Q: The target is the chaperone NapD from Rhodocyclales: MNTTASEAISISSLIVGAQPAKAAAVRASLGTLAGVEVHAVTEDGRMIVTVEAASDDATVQAFETIRRLPGVLSAAMVYHRYESDPDGEV

The starting binder is a nanobody, numbered sequentially along its chain: QVQLQESGGGSVQAGGSLRLSCVASGSASRFVSTDWYRQAPGKQRELVAGIRKKGSITYGDFVKGRFTISRDNAKNTVYLQMDSLKPEDTAVYYCAAIYEDSNHLLKDYWGHGTQVTVSS

In silico complex, binder last:
Amino acid sequence: MNTTASEAISISSLIVGAQPAKAAAVRASLGTLAGVEVHAVTEDGRMIVTVEAASDDATVQAFETIRRLPGVLSAAMVYHRYESDPDGEV
Amino acid sequence: QVQLQESGGGSVQAGGSLRLSCVASGSASRFVSTDWYRQAPGKQRELVAGIRKKGSITYGDFVKGRFTISRDNAKNTVYLQMDSLKPEDTAVYYCAAIYEDSNHLLKDYWGHGTQVTVSS
């Protein structure tokens, strides 16, 4: 099962937009998600979020989970870094 | 950037069918996934169905078996076939899609919504 030789690490930075009245609830929900951290919340309900995931597929699943949260208006990935092999060819 | 346009909504009698389309247009962004959501007055938005580039499909519990999601890659279009419609399905239906640009940025795009009204 864990026979994949190198650990795949996807680190993504997201801007998550939330309804202002629901921003606290959205932040709480994000805090329950593995690999997800909220780093800042603006007064207009934008949240700077990082996602650490084991693969691109897991990153997409996390993004979809975040988008589906009640109160989330938008999500955009600002940065996505994939490191399945440190010297892998692009 | 990607723009999404829903179509195919309208009024039908209970038991009828509608086919919603979500057409994506814009730059050379790559398809990742599309979800259909719905929102009825006074209710929270809820997932109806989702489809990913890799083919996996998810349905909301309330619509499983009556609706079918599919994608035509050549037309950049995701369909929601809705059969056996009930008055409870009355809502505005939105498509929301994830696309990846050439810089590997994943972005969430939303359509404007299309009204579905099911009368008894």

A: Every structure and binding outcome here comes from computation rather than experiment.

Q: Say what Ile98→Tyr, in the binder's CDR3, does to the interaction with the target.

A: It is predicted to loosen it greatly. Ile98 rests against Phe63, Glu64 and Arg67 on the target's helix, whereas the tyrosine variant has no reliable pose. A large, polar-tipped ring probably fits this spot poorly. The starting design remains the incumbent, the best so far.

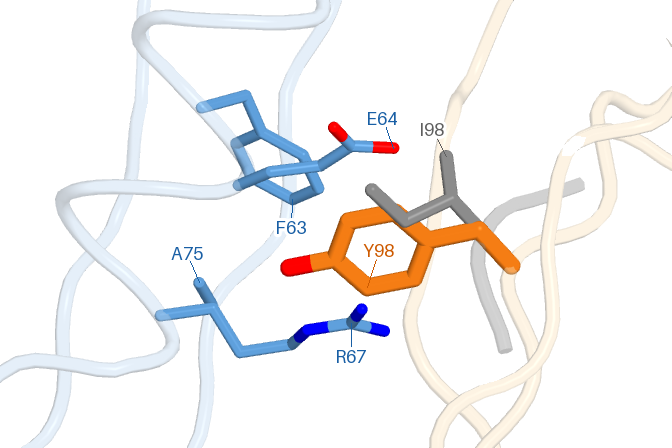
Ile98→Tyr beside the target's Phe63, Glu64 and Arg67, with old side chains gray, new ones orange and target residues blue. The close-ups each come from a single predicted structure, whose polar contacts are dashed; the text follows the consensus of the predictions, so the two can differ.

Q: Should I expect Val32→Tyr in CDR1, with Lys107→Ile and Asp108→Tyr in CDR3, to leave binding intact or change it?

A: Expect a large change for the worse. Val32 touches the target's Val60, and Lys107 grazes its Phe63, Ala75 and Ala76. Asp108 forms a salt bridge with the target's Arg67 and a backbone hydrogen bond with its Ala75. The variant finds no dependable placement, and this step cannot separate the edits.

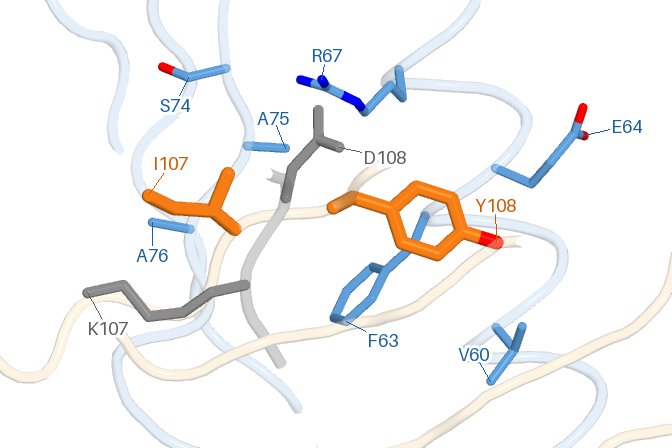
Asp108→Tyr and Lys107→Ile near the target's Phe63, Arg67, Ala75 and Ala76.

Q: Hypothetically, would Asp108→Tyr alone make the binder worse or better?

A: Far worse, by prediction, with no trustworthy pose. Tyrosine removes the negative charge facing the target's Arg67 and adds bulk beside its strand. Either could be the cause, and this edit could suffice to explain the previous step.

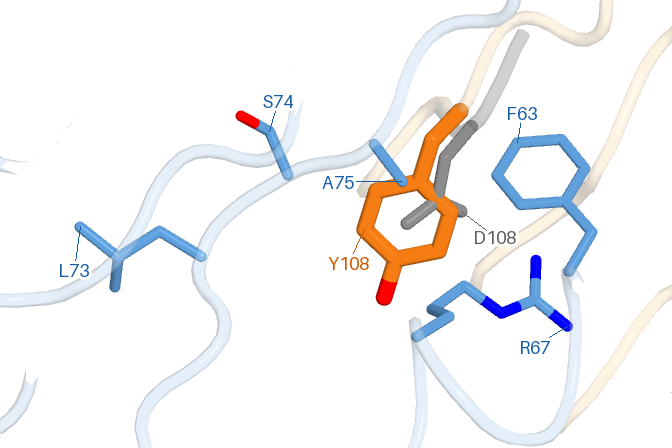
Asp108→Tyr laid onto the incumbent's pose, near the target's Arg67, Ser74 and Ala75.

Q: State how Arg52→Leu in CDR2 and Ala96→Leu in CDR3 alter the interaction.

A: The modelled interaction is greatly diminished, and the placement becomes uncertain. Arg52 forms a salt bridge with the target's Glu64, while Ala96 only brushes its Arg67. Leucine offers the glutamate no polar partner, though crowding at binder position 96 could also be responsible.

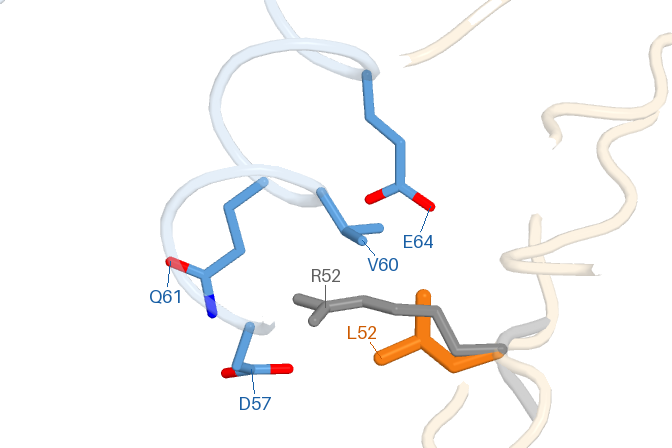
Arg52→Leu laid onto the incumbent's pose, near the target's Val60, Gln61 and Glu64.

Q: Predict the outcome of Ala97→Leu, Leu105→Trp and Asp108→Tyr, all in CDR3, on complex formation.

A: It is predicted to be strongly disfavoured. Ala97 lies at the fringe of the target's Arg67, and Leu105 lies against its strand residues Met77 and Val78. No convincing pose emerges, but Asp108→Tyr does that alone, so little can be learned about the other edits.

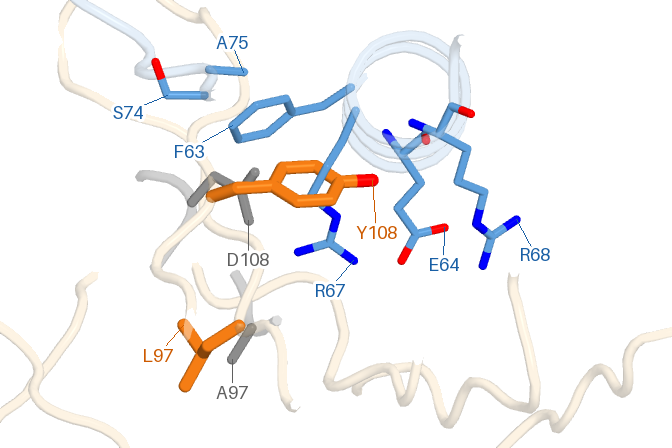
Asp108→Tyr and Ala97→Leu laid onto the incumbent's pose, near the target's Phe63, Arg67 and Ala75.

Q: Say what Thr58→Ile, in CDR2, does to the interaction.

A: It tightens the predicted interaction. Thr58 has no lasting target contact, while isoleucine just reaches the target's Arg68. Elsewhere, the binder's Lys54 gains a salt bridge with the target's Asp57, and its Leu105 meets the target's His80. So light a touch explains little; the binder may settle differently as a whole. This variant becomes the incumbent.

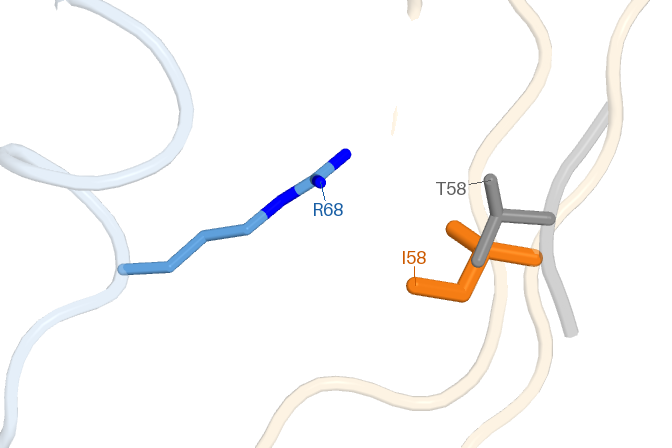
Thr58→Ile beside the target's Arg68.

Q: Should I expect Asp35→Glu in CDR1 and Leu105→Phe to leave binding intact or change it?

A: Expect a change for the worse. Asp35 forms salt bridges with the target's Arg67 and Arg68, and Leu105 lies along its strand from Met77 to His80. The variant's pose is unreliable. Glutamate keeps the charge but lengthens the reach, which may spoil the pairing, though the phenylalanine could also be at fault.

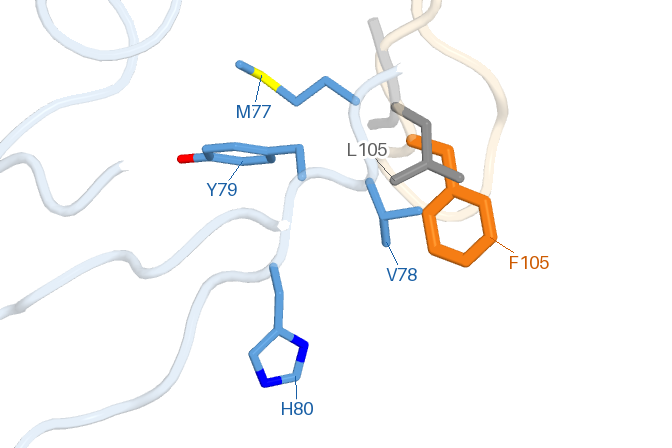
Leu105→Phe beside the target's Met77, Val78, Tyr79 and His80.

Q: Hypothetically, would Arg52→Phe, with Leu106→Tyr and Asp108→Arg in CDR3, make the binder worse or better?

A: Much worse in the model, with no settled pose. Leu106 sits against the target's Val60, Phe63 and Met77, a hydrophobic patch spanning helix and strand, and shares a backbone hydrogen bond with that Met77. Tyrosine may crowd it. The other edits remove the salt bridges to the target's Glu64 and Arg67, and would set a positive charge against the latter.

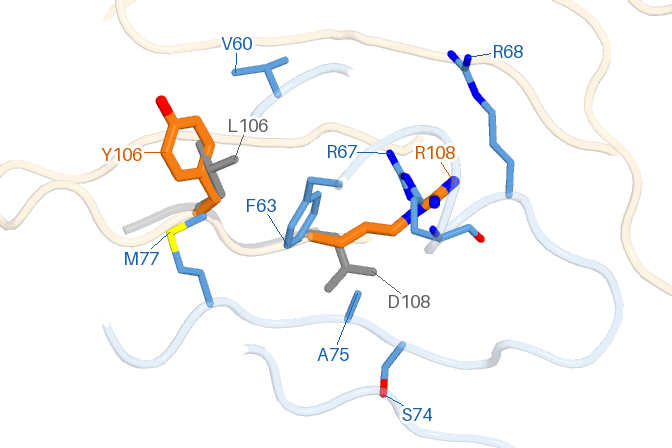
Leu106→Tyr and Asp108→Arg laid onto the incumbent's pose, near the target's Val60, Phe63, Arg67 and Met77.

Q: State how Leu106→Ile and Asp108→Gln alter the interaction.

A: The computed interaction is sharply diminished, and no credible pose remains. Glutamine is polar but cannot form a salt bridge with the target's Arg67. Isoleucine branches close to the backbone, which might disturb the fit against the target's Phe63 and Met77. Either edit could be responsible.

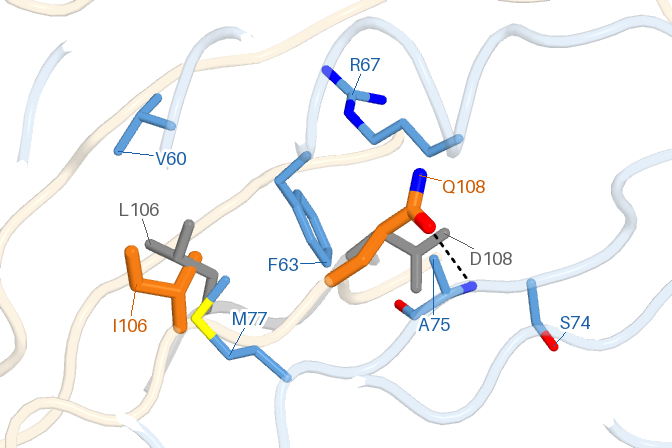
Leu106→Ile and Asp108→Gln near the target's Phe63, Arg67 and Met77.

Q: Predict the outcome of Ala28→Ile in CDR1, with Leu106→Tyr and Asp108→Gln.

A: Complex formation is predicted to be heavily disfavoured, again without a reliable placement. Ala28 makes no regular target contact, so suspicion falls on the CDR3 edits, which alter both the hydrophobic contact with the target's Phe63 and the charge facing its Arg67.

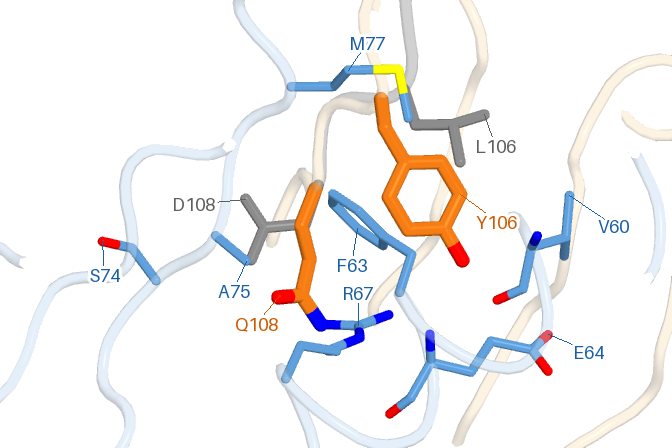
Leu106→Tyr and Asp108→Gln laid onto the incumbent's pose, near the target's Val60, Phe63, Arg67 and Met77.

Q: Say what Asp35→Leu and Arg52→Gly do to the interaction.

A: They are predicted to loosen it severely, leaving the pose in doubt. Asp35 pairs with the target's Arg67 and Arg68, and Arg52 with its Glu64. Neither replacement has a polar side chain, so this charged face of the helix probably loses too many partners.

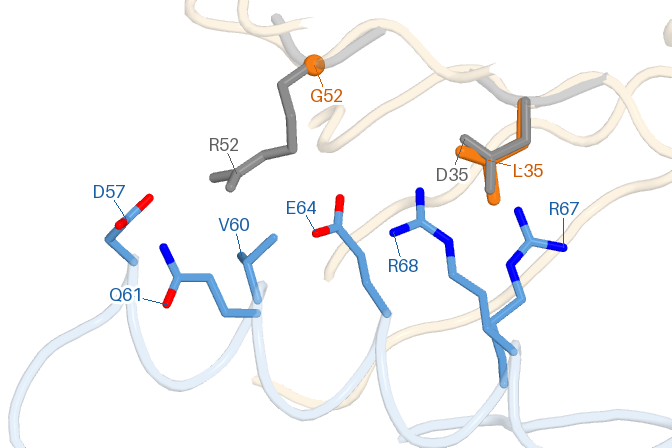
Arg52→Gly and Asp35→Leu laid onto the incumbent's pose, near the target's Glu64, Arg67 and Arg68.

Q: Should I expect Val32→His, with Asn103→Ser and Leu106→Met in CDR3, to leave binding intact or change it?

A: Expect a change for the better. His32 keeps the contact with the target's Val60, and binder position 103 has no stable contact either way. Met106 retains leucine's contacts and backbone hydrogen bond and also reaches the target's Thr59, while Leu105 loses the target's His80. Flexible methionine may suit the patch, but no edit is isolated. All three join the incumbent.

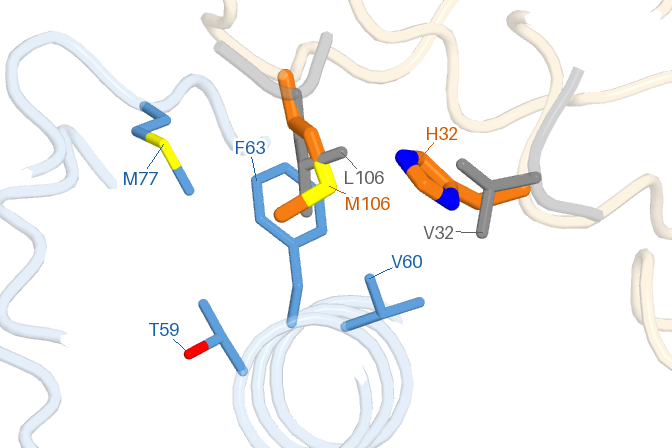
Leu106→Met and Val32→His beside the target's Thr59, Val60, Phe63 and Met77.

Q: Hypothetically, would Arg52→Asn and Lys107→Arg make the binder worse or better?

A: Better, the prediction says. Asn52 replaces the salt bridge to the target's Glu64 with a hydrogen bond, and the binder's Ser33 loses its own hydrogen bond to that glutamate. Arg107 rests on the target's Ala76, as lysine does. These contacts do not explain the gain, but they suggest position 52 can manage with an uncharged polar group. Both edits are carried forward.

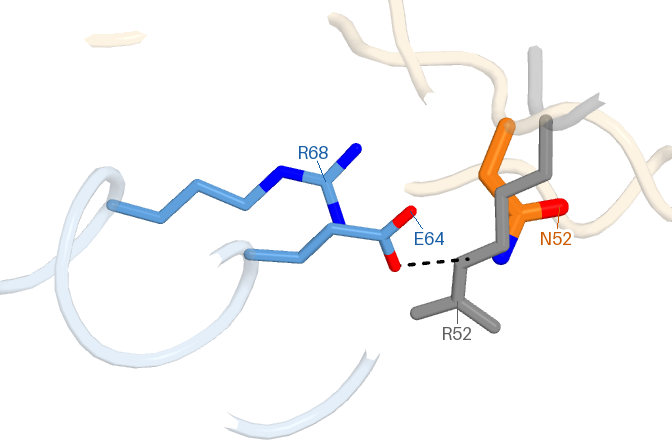
Arg52→Asn near the target's Glu64 and Arg68.

Q: State how Lys54→Pro in CDR2, with His104→Gly and Leu105→Pro in CDR3, alters the interaction.

A: The predicted interaction is greatly diminished. Pro54 loses the salt bridge to the target's Asp57, and Gly104 loses faint contacts with its Met77 and His80. Leu105 covers the target's Met77 and Tyr79, but proline keeps only Met77. Proline's rigidity and glycine's flexibility may also reshape the loops.

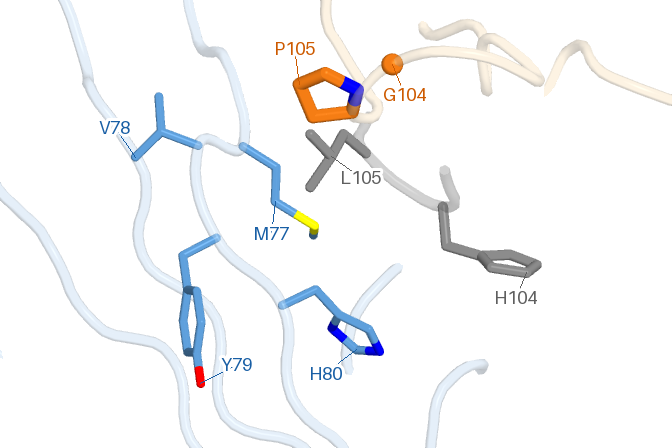
Leu105→Pro and His104→Gly beside the target's Met77, Tyr79 and His80.

Q: Predict the outcome of Ser33→Leu in CDR1 and Ile98→Leu.

A: Complex formation is predicted to be about the same. Leu98 keeps the contacts with the target's Phe63, Glu64 and Arg67, suggesting that a similar-sized aliphatic residue fits where tyrosine does not. Leu33 keeps serine's contact with the target's Glu64 and adds its Arg68, while the binder's Met106 loses the target's Thr59. Neither edit is kept.

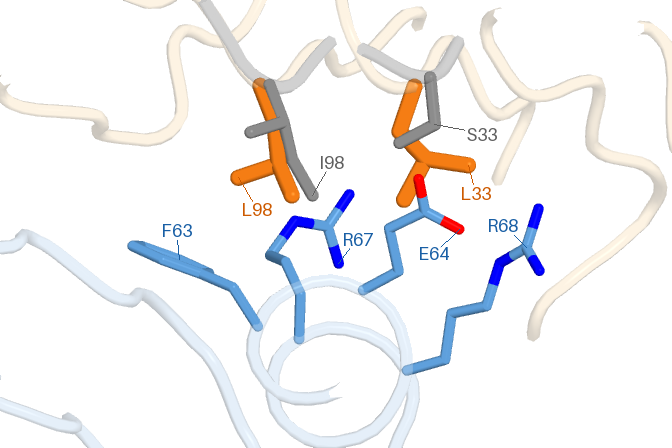
Ile98→Leu and Ser33→Leu beside the target's Phe63, Glu64, Arg67 and Arg68.

Q: Say what Ser33→Glu, Asn52→Gly and Ile58→Arg do to the interaction.

A: They loosen the modelled interaction drastically, and no dependable pose is found. Ser33 and Asn52 both meet the target's Glu64, and Ile58 now rests on its Arg68. The edits would put like charges beside both target residues and remove a hydrogen bond, any of which could matter.

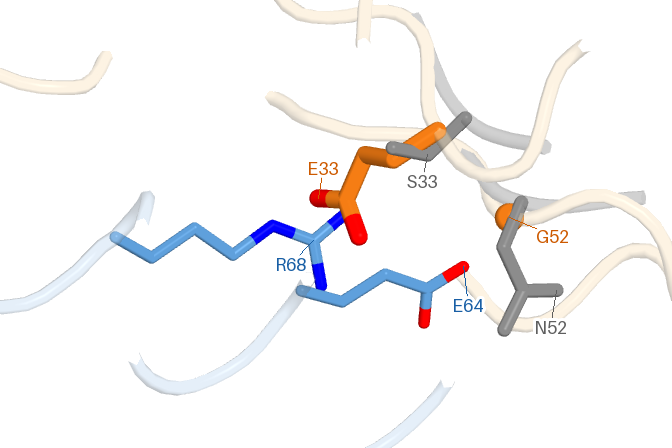
Ser33→Glu and Asn52→Gly laid onto the incumbent's pose, near the target's Glu64 and Arg68.

Q: Should I expect Leu105→Phe and Arg107→Asp to leave binding intact or change it?

A: Expect a change for the worse. Phe105 keeps the target's Met77 and Tyr79 and adds its Val78, and Asp107 still touches its Ala76. The binder's framework Arg45 even loses a close approach to the like-charged target Arg67. The contacts therefore do not account for the decline, and the incumbent stands.

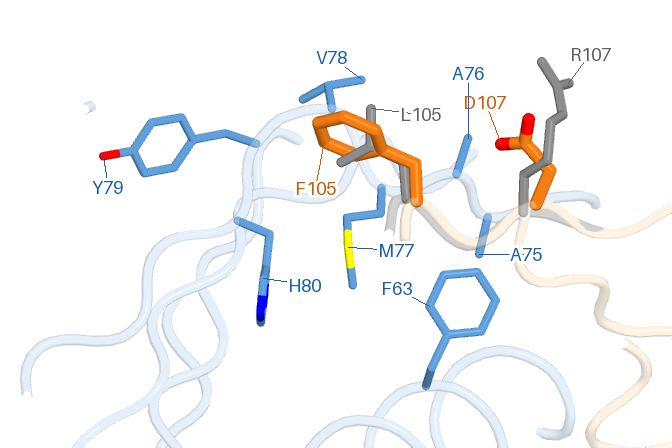
Leu105→Phe and Arg107→Asp beside the target's Ala76, Met77, Val78 and Tyr79.

Q: Hypothetically, would Asp35→Glu and Asn52→Gly make the binder worse or better?

A: Far worse by prediction, with an uncertain pose. In the incumbent, Asp35 pairs with the target's Arg68 and Asn52 hydrogen-bonds to its Glu64. Glycine cannot supply that side-chain bond, and glutamate may overreach. Each edit also appears in other unfavourable steps, but never alone.

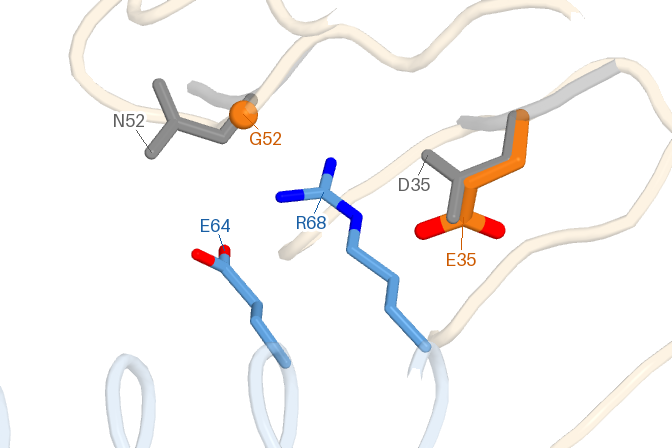
Asp35→Glu and Asn52→Gly laid onto the incumbent's pose, near the target's Glu64 and Arg68.

Q: Which design comes out best overall?

A: The one carrying Val32→His, Arg52→Asn, Thr58→Ile, Asn103→Ser, Leu106→Met and Lys107→Arg. It is predicted to bind far better than the start, with moderate confidence in its interface.

Its sequence is: QVQLQESGGGSVQAGGSLRLSCVASGSASRFHSTDWYRQAPGKQRELVAGINKKGSIIYGDFVKGRFTISRDNAKNTVYLQMDSLKPEDTAVYYCAAIYEDSSHLMRDYWGHGTQVTVSS

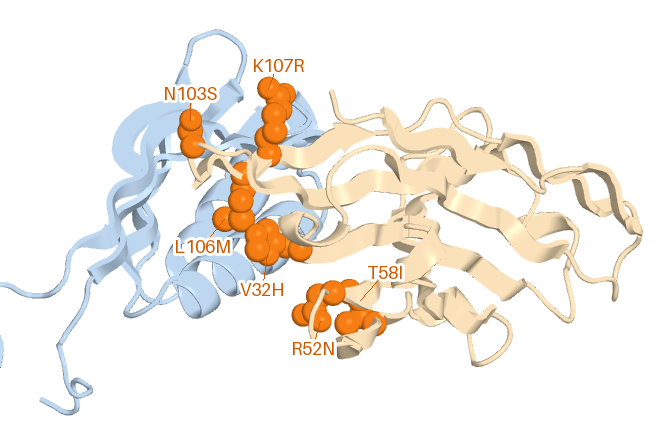
The whole final complex, with the target pale blue, the binder pale orange and side chains that differ from the start as orange spheres.

Q: What does this target want from a binder?

A: The predictions favour polar partners for its charged helix. The binder's Asp108 pairs with the target's Arg67, which the framework's Tyr37 and Trp110 also contact. The binder's Asp35 pairs with the target's Arg68, its Lys54 with the target's Asp57, and its Asn52 with the target's Glu64.

They also favour medium-sized hydrophobic side chains: isoleucine or leucine at binder position 98 against the target's Phe63, methionine or leucine at 106 by its Val60 and Phe63, leucine at 105 on its Met77 and Tyr79, and isoleucine at 58 by its Arg68. Backbone hydrogen bonds from binder positions 106 and 108 to the target's Met77 and Ala75 hold CDR3 along the strand.

The clearest things to avoid are tyrosines at binder positions 98 and 108, each strongly disfavoured alone. On evidence from combined edits only, the predictions also discourage replacing either aspartate, a nonpolar residue or glycine at 52, rings at 105 or 106, and like charges facing the helix.